# A nanobody against a GPW/gp25 family protein, one mutant at a time

The nanobody covered a largely hydrophobic stretch of β-strands on its target, a GPW/gp25 family protein, along with an adjoining loop and a cluster of charged side chains. All structures and effects on binding described here were computed rather than measured.

Target sequence: MVTLEEDIVQSLIILLGTTPGERPMRPDYGCDLHRYLFEELDDSLCRYLRNLIQIAINRYEPRIDLNSVEYRADTAIGLIEFDIVYSVRTTSKVGNIVYPLYLEGGQPA

Starting nanobody: DVQLQASGGGSVQAGGSLRLSCVASQNISSFLPIGWYRQVPGSQRERVALIYNGRPLYAGSVEGRFTISRDNAKNSIYLQMNNLKPEDSAVYYCRAVYAREYWGQGTQVTVSS

The predicted pose of the binder on its target:
């Protein structure tokens, strides 16, 4: 059995990990983060990916109010970690997740 | 909540070796990233080594001397530290991400010249 808070966390991870089109009955569900797997990591890309996350969460996770999406980028290894902070509408409890994204093909040089 | 227990710190002379262990309270196969940070008083924690999707990633200052490994059956990660230098003296923390960021309590490593 999962709590409401655990279910919301699992829902967010699934949403952000799903590429649009993977679910035939919900083709627009997901967040297209992996489209950029081979792009060079820079601040413009990080801001763009942050916006994609915000849009997806606001569209597909109605049980929360999204408070912030911030990021920490480690350009030496191509890792972005998104810090997502939200409030659960029914309980007013604050939750957060850290969502990592590794850009394998980006050439930092 | 995930709990991380770090151990294996101690005092050694320069050139010596230590092996750090970090045991998680649950299965670690889904953790991304998982690894080790260190902190000298008055400074921010710095990445030492981490594993992302099975790929070890090291700070340049420790590459070739430290080896990170993972044993999913024991819910553990390890840091083998060889050829230790006084500059490696710090509190070492394990860190894991599984939806949320989890930190272990630190273990002190002291390398005397």
């Amino acid at each position: 059995m999962v709590t409401l808070e655990e279910d919301i966390v699992q829902s967010l991870i699934i949403l952000l990990g799903t590429t649009p089109g993977e679910r035939p009955m919900r083709p627009d569900y997901g967040c297209d983060l992996h489209r950029y797997l081979f792009e060079e990591l820079d601040d413009s890309l990080c801001r763009y990916l942050r916006n994609l996350i915000q849009i997806a969460i606001n569209r597909y996770e109605p049980r929360i109010d999204l408070n912030s999406v911030e990021y920490r980028a480690d350009t030496a290894i191509g890792l972005i970690e998104f810090d997502i902070v939200y409030s659960v509408r029914t309980t007013s409890k604050v939750g957060n997740i850290v969502y990592p994204l590794y850009l394998e093909g980006g050439q930092p040089a | 909540d995930v709990q991380l227990q770090a151990s294996g710190g101690g005092s050694v002379q320069a050139g010596g070796s230590l092996r750090l262990s970090c045991v998680a309270s649950q299965n670690i196969s889904s953790f991304l990233p998982i690894g080790w940070y260190r902190q000298v008083p008055g400074s921010q924690r710095e990445r030492v080594a981490l594993i992302y999707n099975g790929r070890p990633l090291y700070a340049g200052s420790v590459e070739g001397r430290f080896t990170i490994s993972r044993d999913n059956a024991k819910n553990s990660i390890y840091l083998q530290m060889n050829n230790l230098k006084p500059e490696d003296s710090a509190v070492y923390y394990c860190r894991a991400v599984y939806a949320r960021e989890y930190w272990g309590q630190g273990t002190q490593v002291t390398v005397s010249s």

Numbering runs sequentially along each chain, with no antibody scheme, and residues belong to the nanobody unless marked as the target's. Initially, CDR3 lay against target Val98, CDR1 touched target Pro100, and CDR2 covered target Ile77, Leu79, Pro100 and Tyr102. Arg47, Arg95 and Glu101 formed salt bridges with target Asp74, Glu81 and Arg72, respectively. Each mutant was compared with the parent sequence, meaning the best design up to that point.

## The charged cluster and the CDR3 backbone

Leu32 to Ile in CDR1, together with Arg95 to His in CDR3, was predicted to destabilize the complex severely. Leu32 had only grazed target Pro100, while Arg95 had paired with target Glu81 despite the nearby positive charge of target Arg72. The mutant could not be placed reliably on the target. Histidine is shorter than arginine and mostly neutral, so a lost salt bridge was a plausible cause, although neither replacement was tested alone.

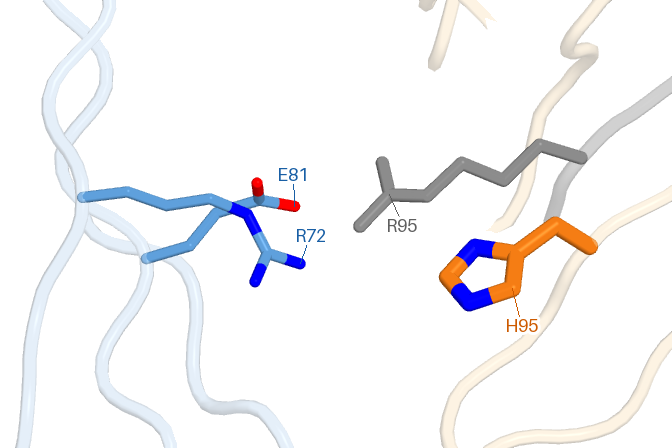
Arg95 to His beside target Arg72 and Glu81, with the old side chain in gray, the new one in orange and target residues in blue. Only one of the repeated predictions is pictured each time, with dashes for its possible hydrogen bonds; the discussion ignores those that don't recur across predictions.

Ala99 to Gly in CDR3 left predicted binding essentially unchanged. Both residues made a backbone-to-backbone hydrogen bond with target Val98, which requires no side chain. Glu101 also came to rest against that valine and moved away from the like charge of target Asp83. The parent sequence was kept.

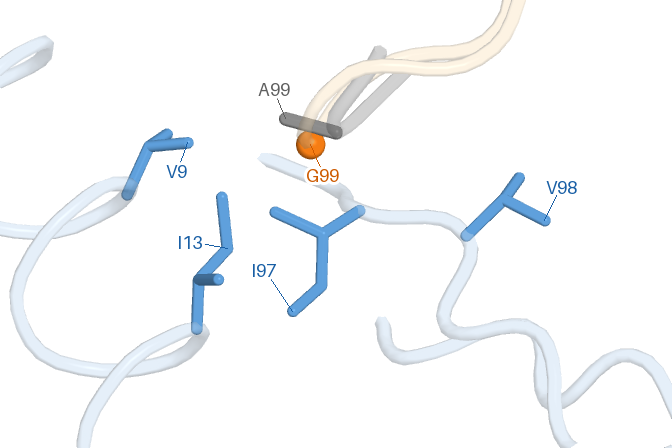
Ala99 to Gly near target Val9, Ile13, Ile97 and Val98.

Combining Tyr98 to Phe, Ala99 to Gly and Arg100 to His made no appreciable difference to predicted stability. Phe98 reached target Ile13 on a helix, where tyrosine had made no lasting contact. His100 hydrogen-bonded to the backbone of target Asn96, which arginine had merely brushed, and Gly99 kept its backbone bond. The added contacts did not amount to a gain, and the set was dropped.

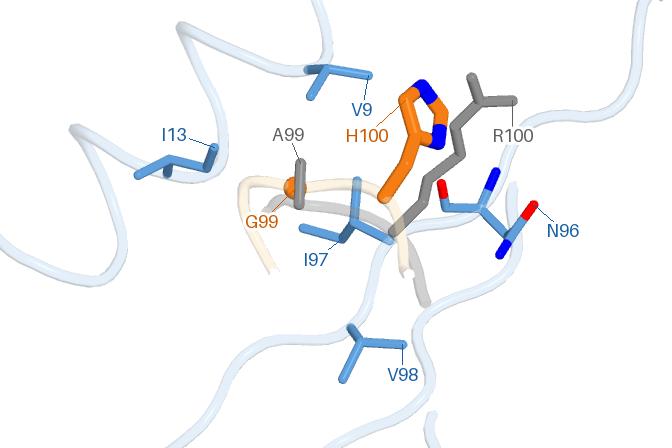
Ala99 to Gly and Arg100 to His, with target Val9, Ile13 and Asn96 through Val98.

## Around target Pro100 and the Ile77 loop

Changing Pro33 to Asp in CDR1 was predicted to weaken binding. Aspartate still lay against target Pro100, as proline had, but it brought a negative charge close to target Glu81. Repulsion probably contributed. Leu57 also lost target Ile77 and Glu101 lost its salt bridge, and new packing by Tyr52 and Val97 did not compensate.

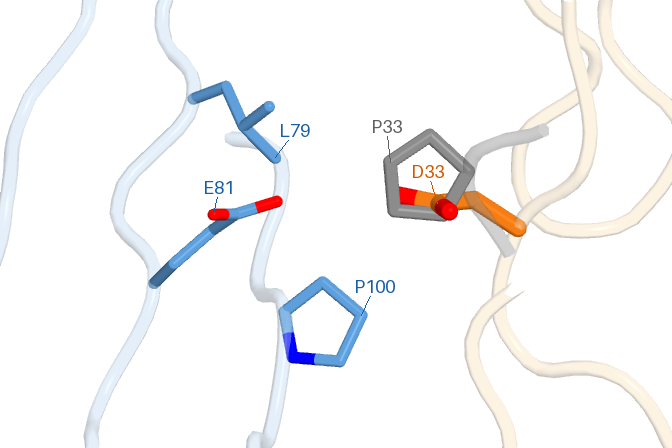
Pro33 to Asp among target Leu79, Glu81 and Pro100.

The mutant carrying Leu32 to Tyr, Leu57 to Met and Ala99 to Gly was predicted to stabilize the complex, and it became the parent sequence. Tyr32 settled against target Pro100, which leucine had hardly reached. In CDR2, Met57 kept leucine's contact with target Ile77 and added target Tyr102. Gly99 retained the backbone bond, while Tyr98 gained target Ile13 and Glu101 gained target Val98.

Aromatic rings sit well against proline, and flexible methionine can span neighboring hydrophobic groups. Since the glycine had been neutral alone, positions 32 and 57 were the likelier contributors, though their shares could not be separated.

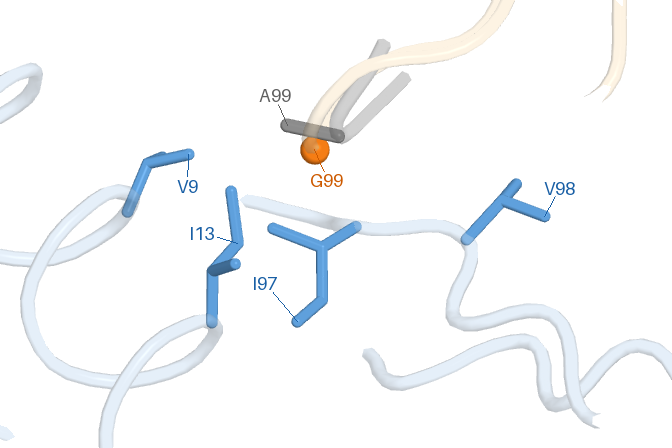
The Ala99 to Gly replacement, with target Val9, Ile13, Ile97 and Val98.

With Leu50 to Phe in CDR2 and Val97 to Ile in CDR3, binding was predicted to weaken. Phe50 pressed against target Ile77 and Leu79, which leucine had only skimmed, and Ile97 preserved the contact with target Val98. However, Arg55 no longer packed against target Tyr102, Met57 lost target Ile77, and the Glu101 salt bridge disappeared. The extra bulk may have displaced useful neighbors.

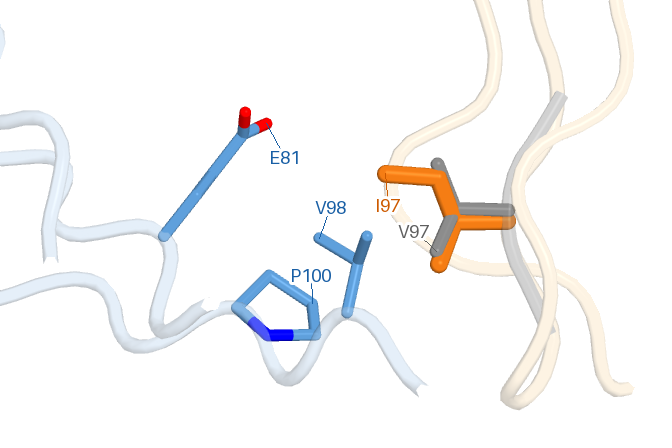
Val97 to Ile beside target Glu81, Val98 and Pro100.

## The target's Asn96 to Tyr102 strand and the nearby helix

Tyr32 to His, Val97 to Ala and Arg100 to Asn were together predicted to weaken binding greatly. His32 kept only a glancing contact with target Pro100, Ala97 fell short of target Val98, and Asn100 stayed as peripheral as arginine had been. Tyr52 also lost its hydrogen bond to the backbone of target Tyr102, and Tyr98 left target Ile13. Smaller side chains at 32 and 97 probably covered this hydrophobic strand too thinly.

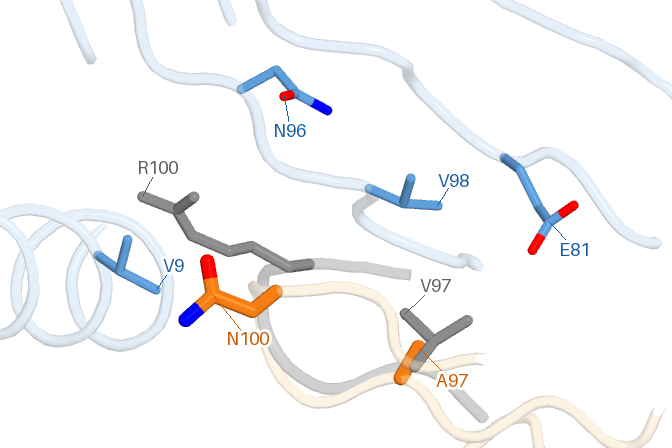
Arg100 to Asn and Val97 to Ala, with target Val9, Glu81, Asn96 and Val98.

For Tyr32 to Phe, Arg95 to Met and Gly99 to Tyr, the prediction was a strongly destabilized complex. No dependable binding arrangement emerged, so new contacts could not be assigned. Methionine could not reproduce the salt bridge to target Glu81, and tyrosine may have crowded the spot where glycine bonded to target Val98. Phenylalanine at least preserved the ring that had met target Pro100, but its own effect was unknown.

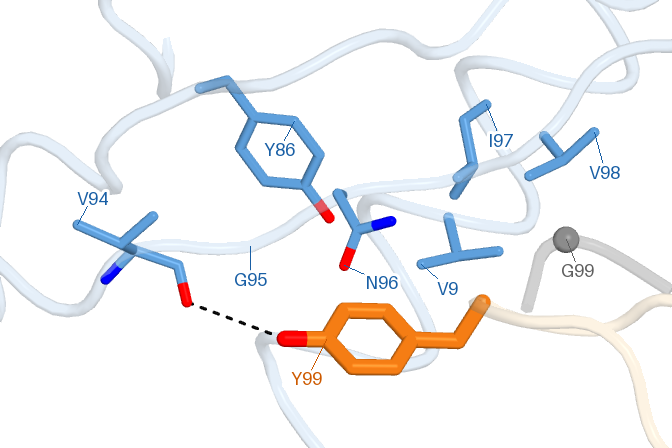
Gly99 to Tyr near target Val9, Tyr86 and Val94 through Val98.

A mutant with Tyr52 to Phe, Tyr98 to Phe and Gly99 to Val was predicted to destabilize the complex. Phe52 still covered target Leu79, Pro100, Leu101 and Tyr102, but tyrosine's hydrogen bonds to the backbone of target Pro100 and Tyr102 were gone, suggesting that its hydroxyl mattered. Position 98 lost target Ile13, and Glu101 lost target Val98. Val99 kept the backbone bond and added target Val9 and Ile97, while Phe31 gained target Tyr99 and Pro100, without making up the difference.

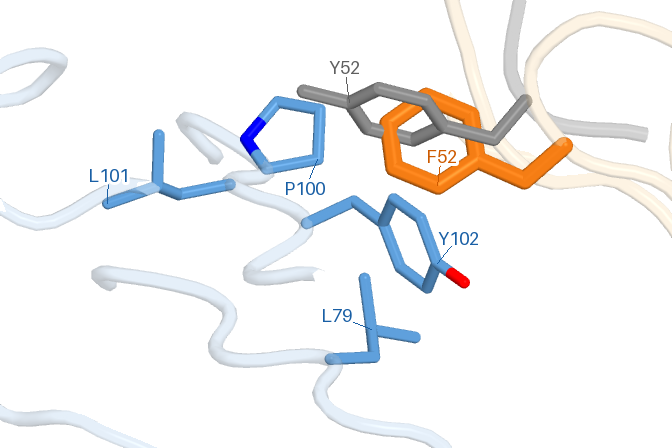
Tyr52 to Phe against target Leu79, Pro100, Leu101 and Tyr102.

On its own, Gly99 to Ser was predicted to weaken binding sharply. The backbone bond to target Val98 survived, and Phe31 again gained target Tyr99 and Pro100. The losses lay elsewhere: the Tyr52 hydrogen bond to target Tyr102, Tyr98 against target Ile13, and Glu101 against target Val98. A polar hydroxyl in these hydrophobic surroundings may have shifted the nanobody, which would fit the earlier tolerance of alanine.

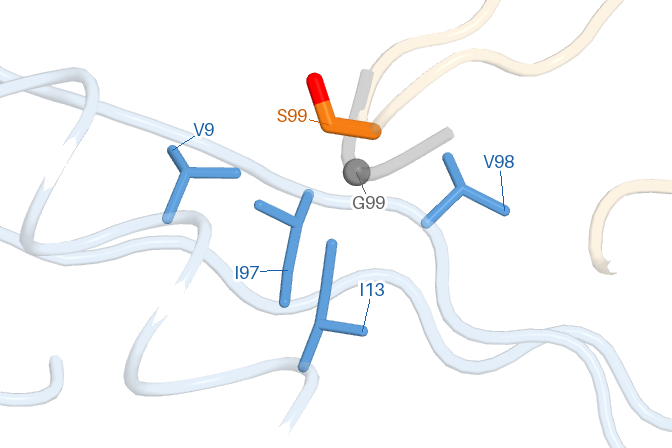
Gly99 to Ser among target Val9, Ile13, Ile97 and Val98.

Introducing Tyr52 to Gln, Tyr98 to Lys and Gly99 to Leu was predicted to destabilize the complex badly, leaving no trustworthy placement on the target. The set removed the ring that had covered target Pro100 and its neighbors, put a charge where tyrosine had met target Ile13, and added bulk at the backbone contact. Any of these could have contributed.

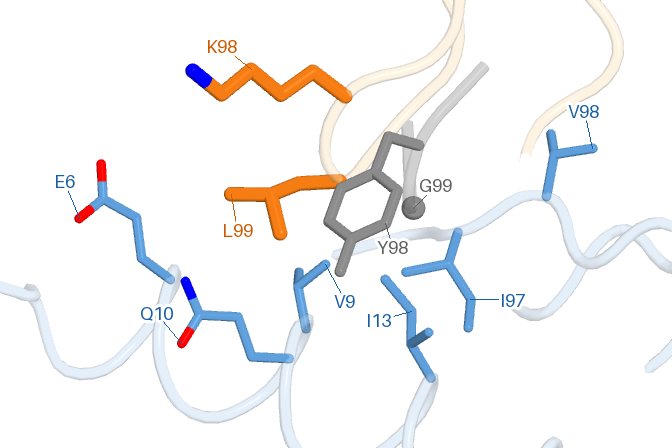
Gly99 to Leu and Tyr98 to Lys, laid onto the parent sequence's pose, with target Glu6, Val9, Gln10, Ile13, Ile97 and Val98.

## The CDR2 rim and the surface around target Val98 and Tyr99

Asn53 to Arg in CDR2 was predicted to strengthen binding and was carried into the parent sequence. Neither residue touched the target consistently, so the contacts did not explain the gain. Longer-range attraction to this net negatively charged target was one possibility.

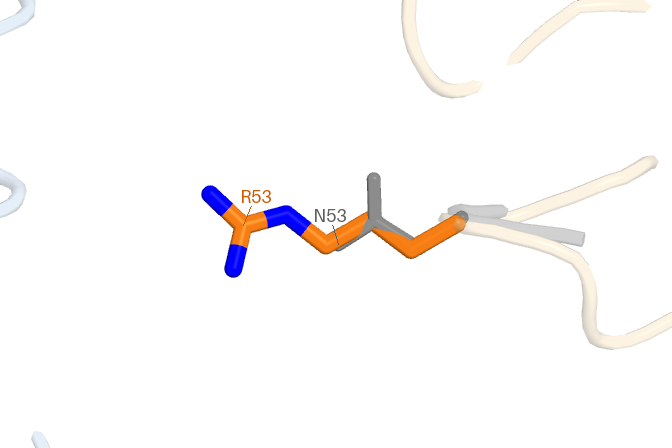
Asn53 to Arg, with no target residue close enough to be drawn.

The single replacement Val97 to Gly was predicted to destabilize the complex drastically. Valine had rested against target Val98, and without it the nanobody had no well-defined position. Glycine probably both removed hydrophobic contact and loosened CDR3, consistent with the lost packing in the mutant containing Ala97.

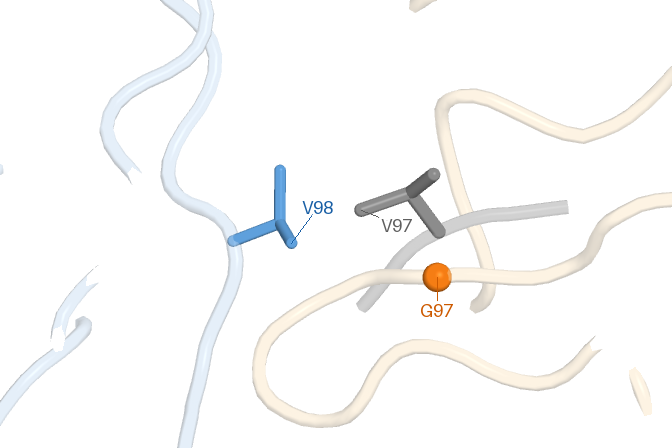
Val97 to Gly opposite target Val98.

Taken together, Tyr32 to Leu, Pro33 to Leu and Gly99 to Ala were predicted to weaken binding. All three positions kept their contacts, and they added target Tyr99, Leu79 and Ile97, respectively. Arg53 also gained a hydrogen bond to target Tyr99, and Arg55 a salt bridge to target Glu104. The only loss was Tyr52 against target Leu79, so the contacts accounted poorly for the outcome.

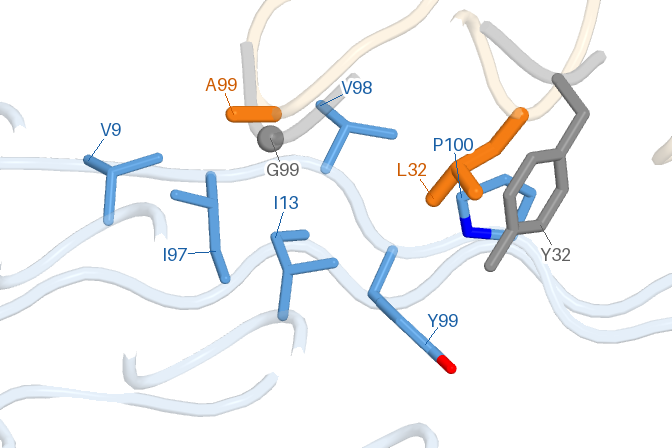
Gly99 to Ala and Tyr32 to Leu, with target Val9, Ile13 and Ile97 through Pro100.

Pairing Pro33 to Leu with Arg100 to His was predicted to stabilize the complex, and both entered the parent sequence. Leu33 traded proline's packing against target Pro100 for light touches on target Leu79, Glu81 and Pro100. His100 replaced arginine's marginal contacts with a hydrogen bond to the backbone of target Asn96.

Tyr32 now also reached target Ile13 and Tyr99 and hydrogen-bonded to the backbone of target Val98. Removing the neighboring proline may have let the ring settle more deeply, but neither replacement was isolated, and each had appeared before in a mutant that brought no gain.

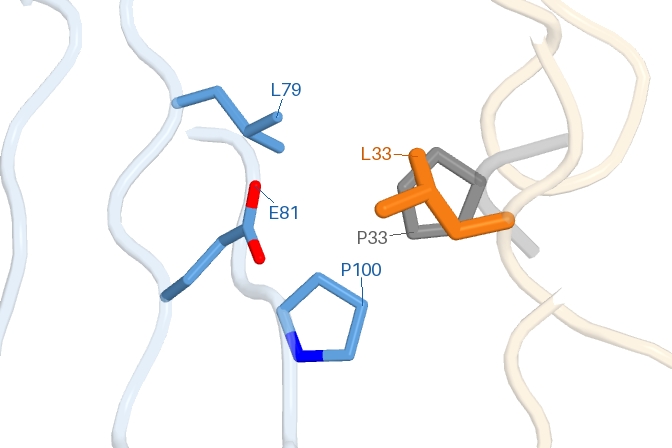
Pro33 to Leu near target Leu79, Glu81 and Pro100.

Changing Tyr32 to Leu, Met57 to Leu and Gly99 to Ala was predicted to weaken binding substantially. Leu32 held on to target Tyr99 and Pro100 but lost target Ile13 and the hydrogen bond to target Val98. Leu57 kept methionine's partners, and Ala99 added target Ile13 and Ile97, while Tyr52 lost target Leu79. The contacts pointed toward the missing tyrosine, although the other replacements could not be excluded.

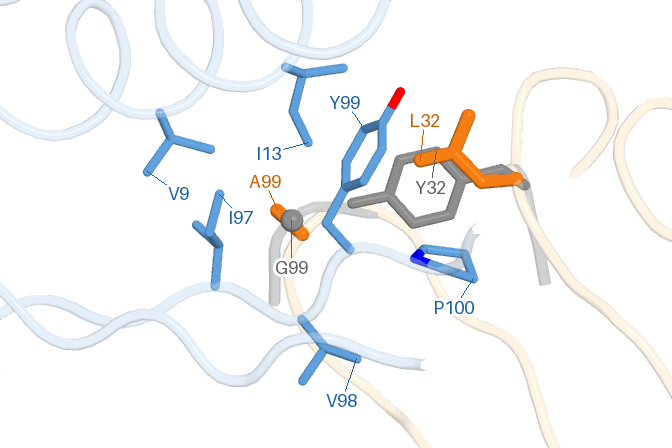
Gly99 to Ala and Tyr32 to Leu beside target Val9, Ile13, Ile97, Val98, Tyr99 and Pro100.

## The whole interface

The best design carried Leu32 to Tyr, Pro33 to Leu, Asn53 to Arg, Leu57 to Met, Ala99 to Gly and Arg100 to His. Together these were predicted to strengthen binding greatly over the starting nanobody, and the interface was modelled with confidence.

Final nanobody: DVQLQASGGGSVQAGGSLRLSCVASQNISSFYLIGWYRQVPGSQRERVALIYRGRPMYAGSVEGRFTISRDNAKNSIYLQMNNLKPEDSAVYYCRAVYGHEYWGQGTQVTVSS

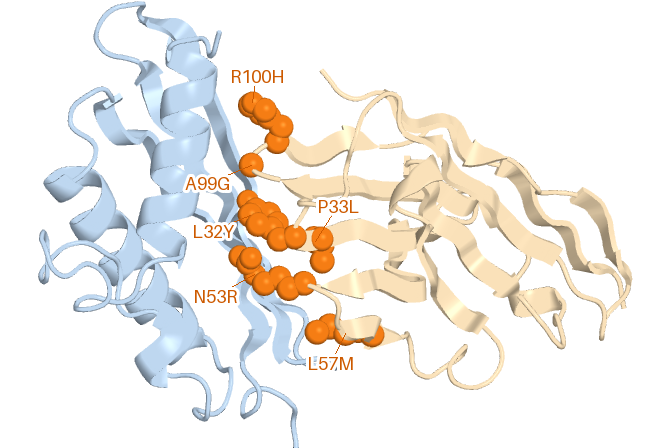
The final complex, with the target in pale blue, the nanobody in pale orange and side chains that differ from the start as orange spheres.

The predictions favored a binder that covered the hydrophobic side chains of the target's Asn96 to Tyr102 strand while hydrogen-bonding to its backbone. Tyrosines at 32 and 52 did both jobs. Valine suited position 97, and Gly99 and His100 supplied further bonds to the target backbone. Around that core, the favored design had an aromatic residue at 98 against target Ile13, a flexible hydrophobic residue at 57 against target Ile77 and Tyr102, and leucine at 33 beside Tyr32. Arginines at 47 and 95 paired with target Asp74 and Glu81, and Arg53 ultimately hydrogen-bonded to target Tyr99.

The predictions argued most directly against aspartate at 33, glycine at 97 and serine at 99. Evidence from combined replacements also disfavored removing Arg95, Tyr32 or Tyr52, and adding bulk at 50, 97 or 99, even where that created new contacts.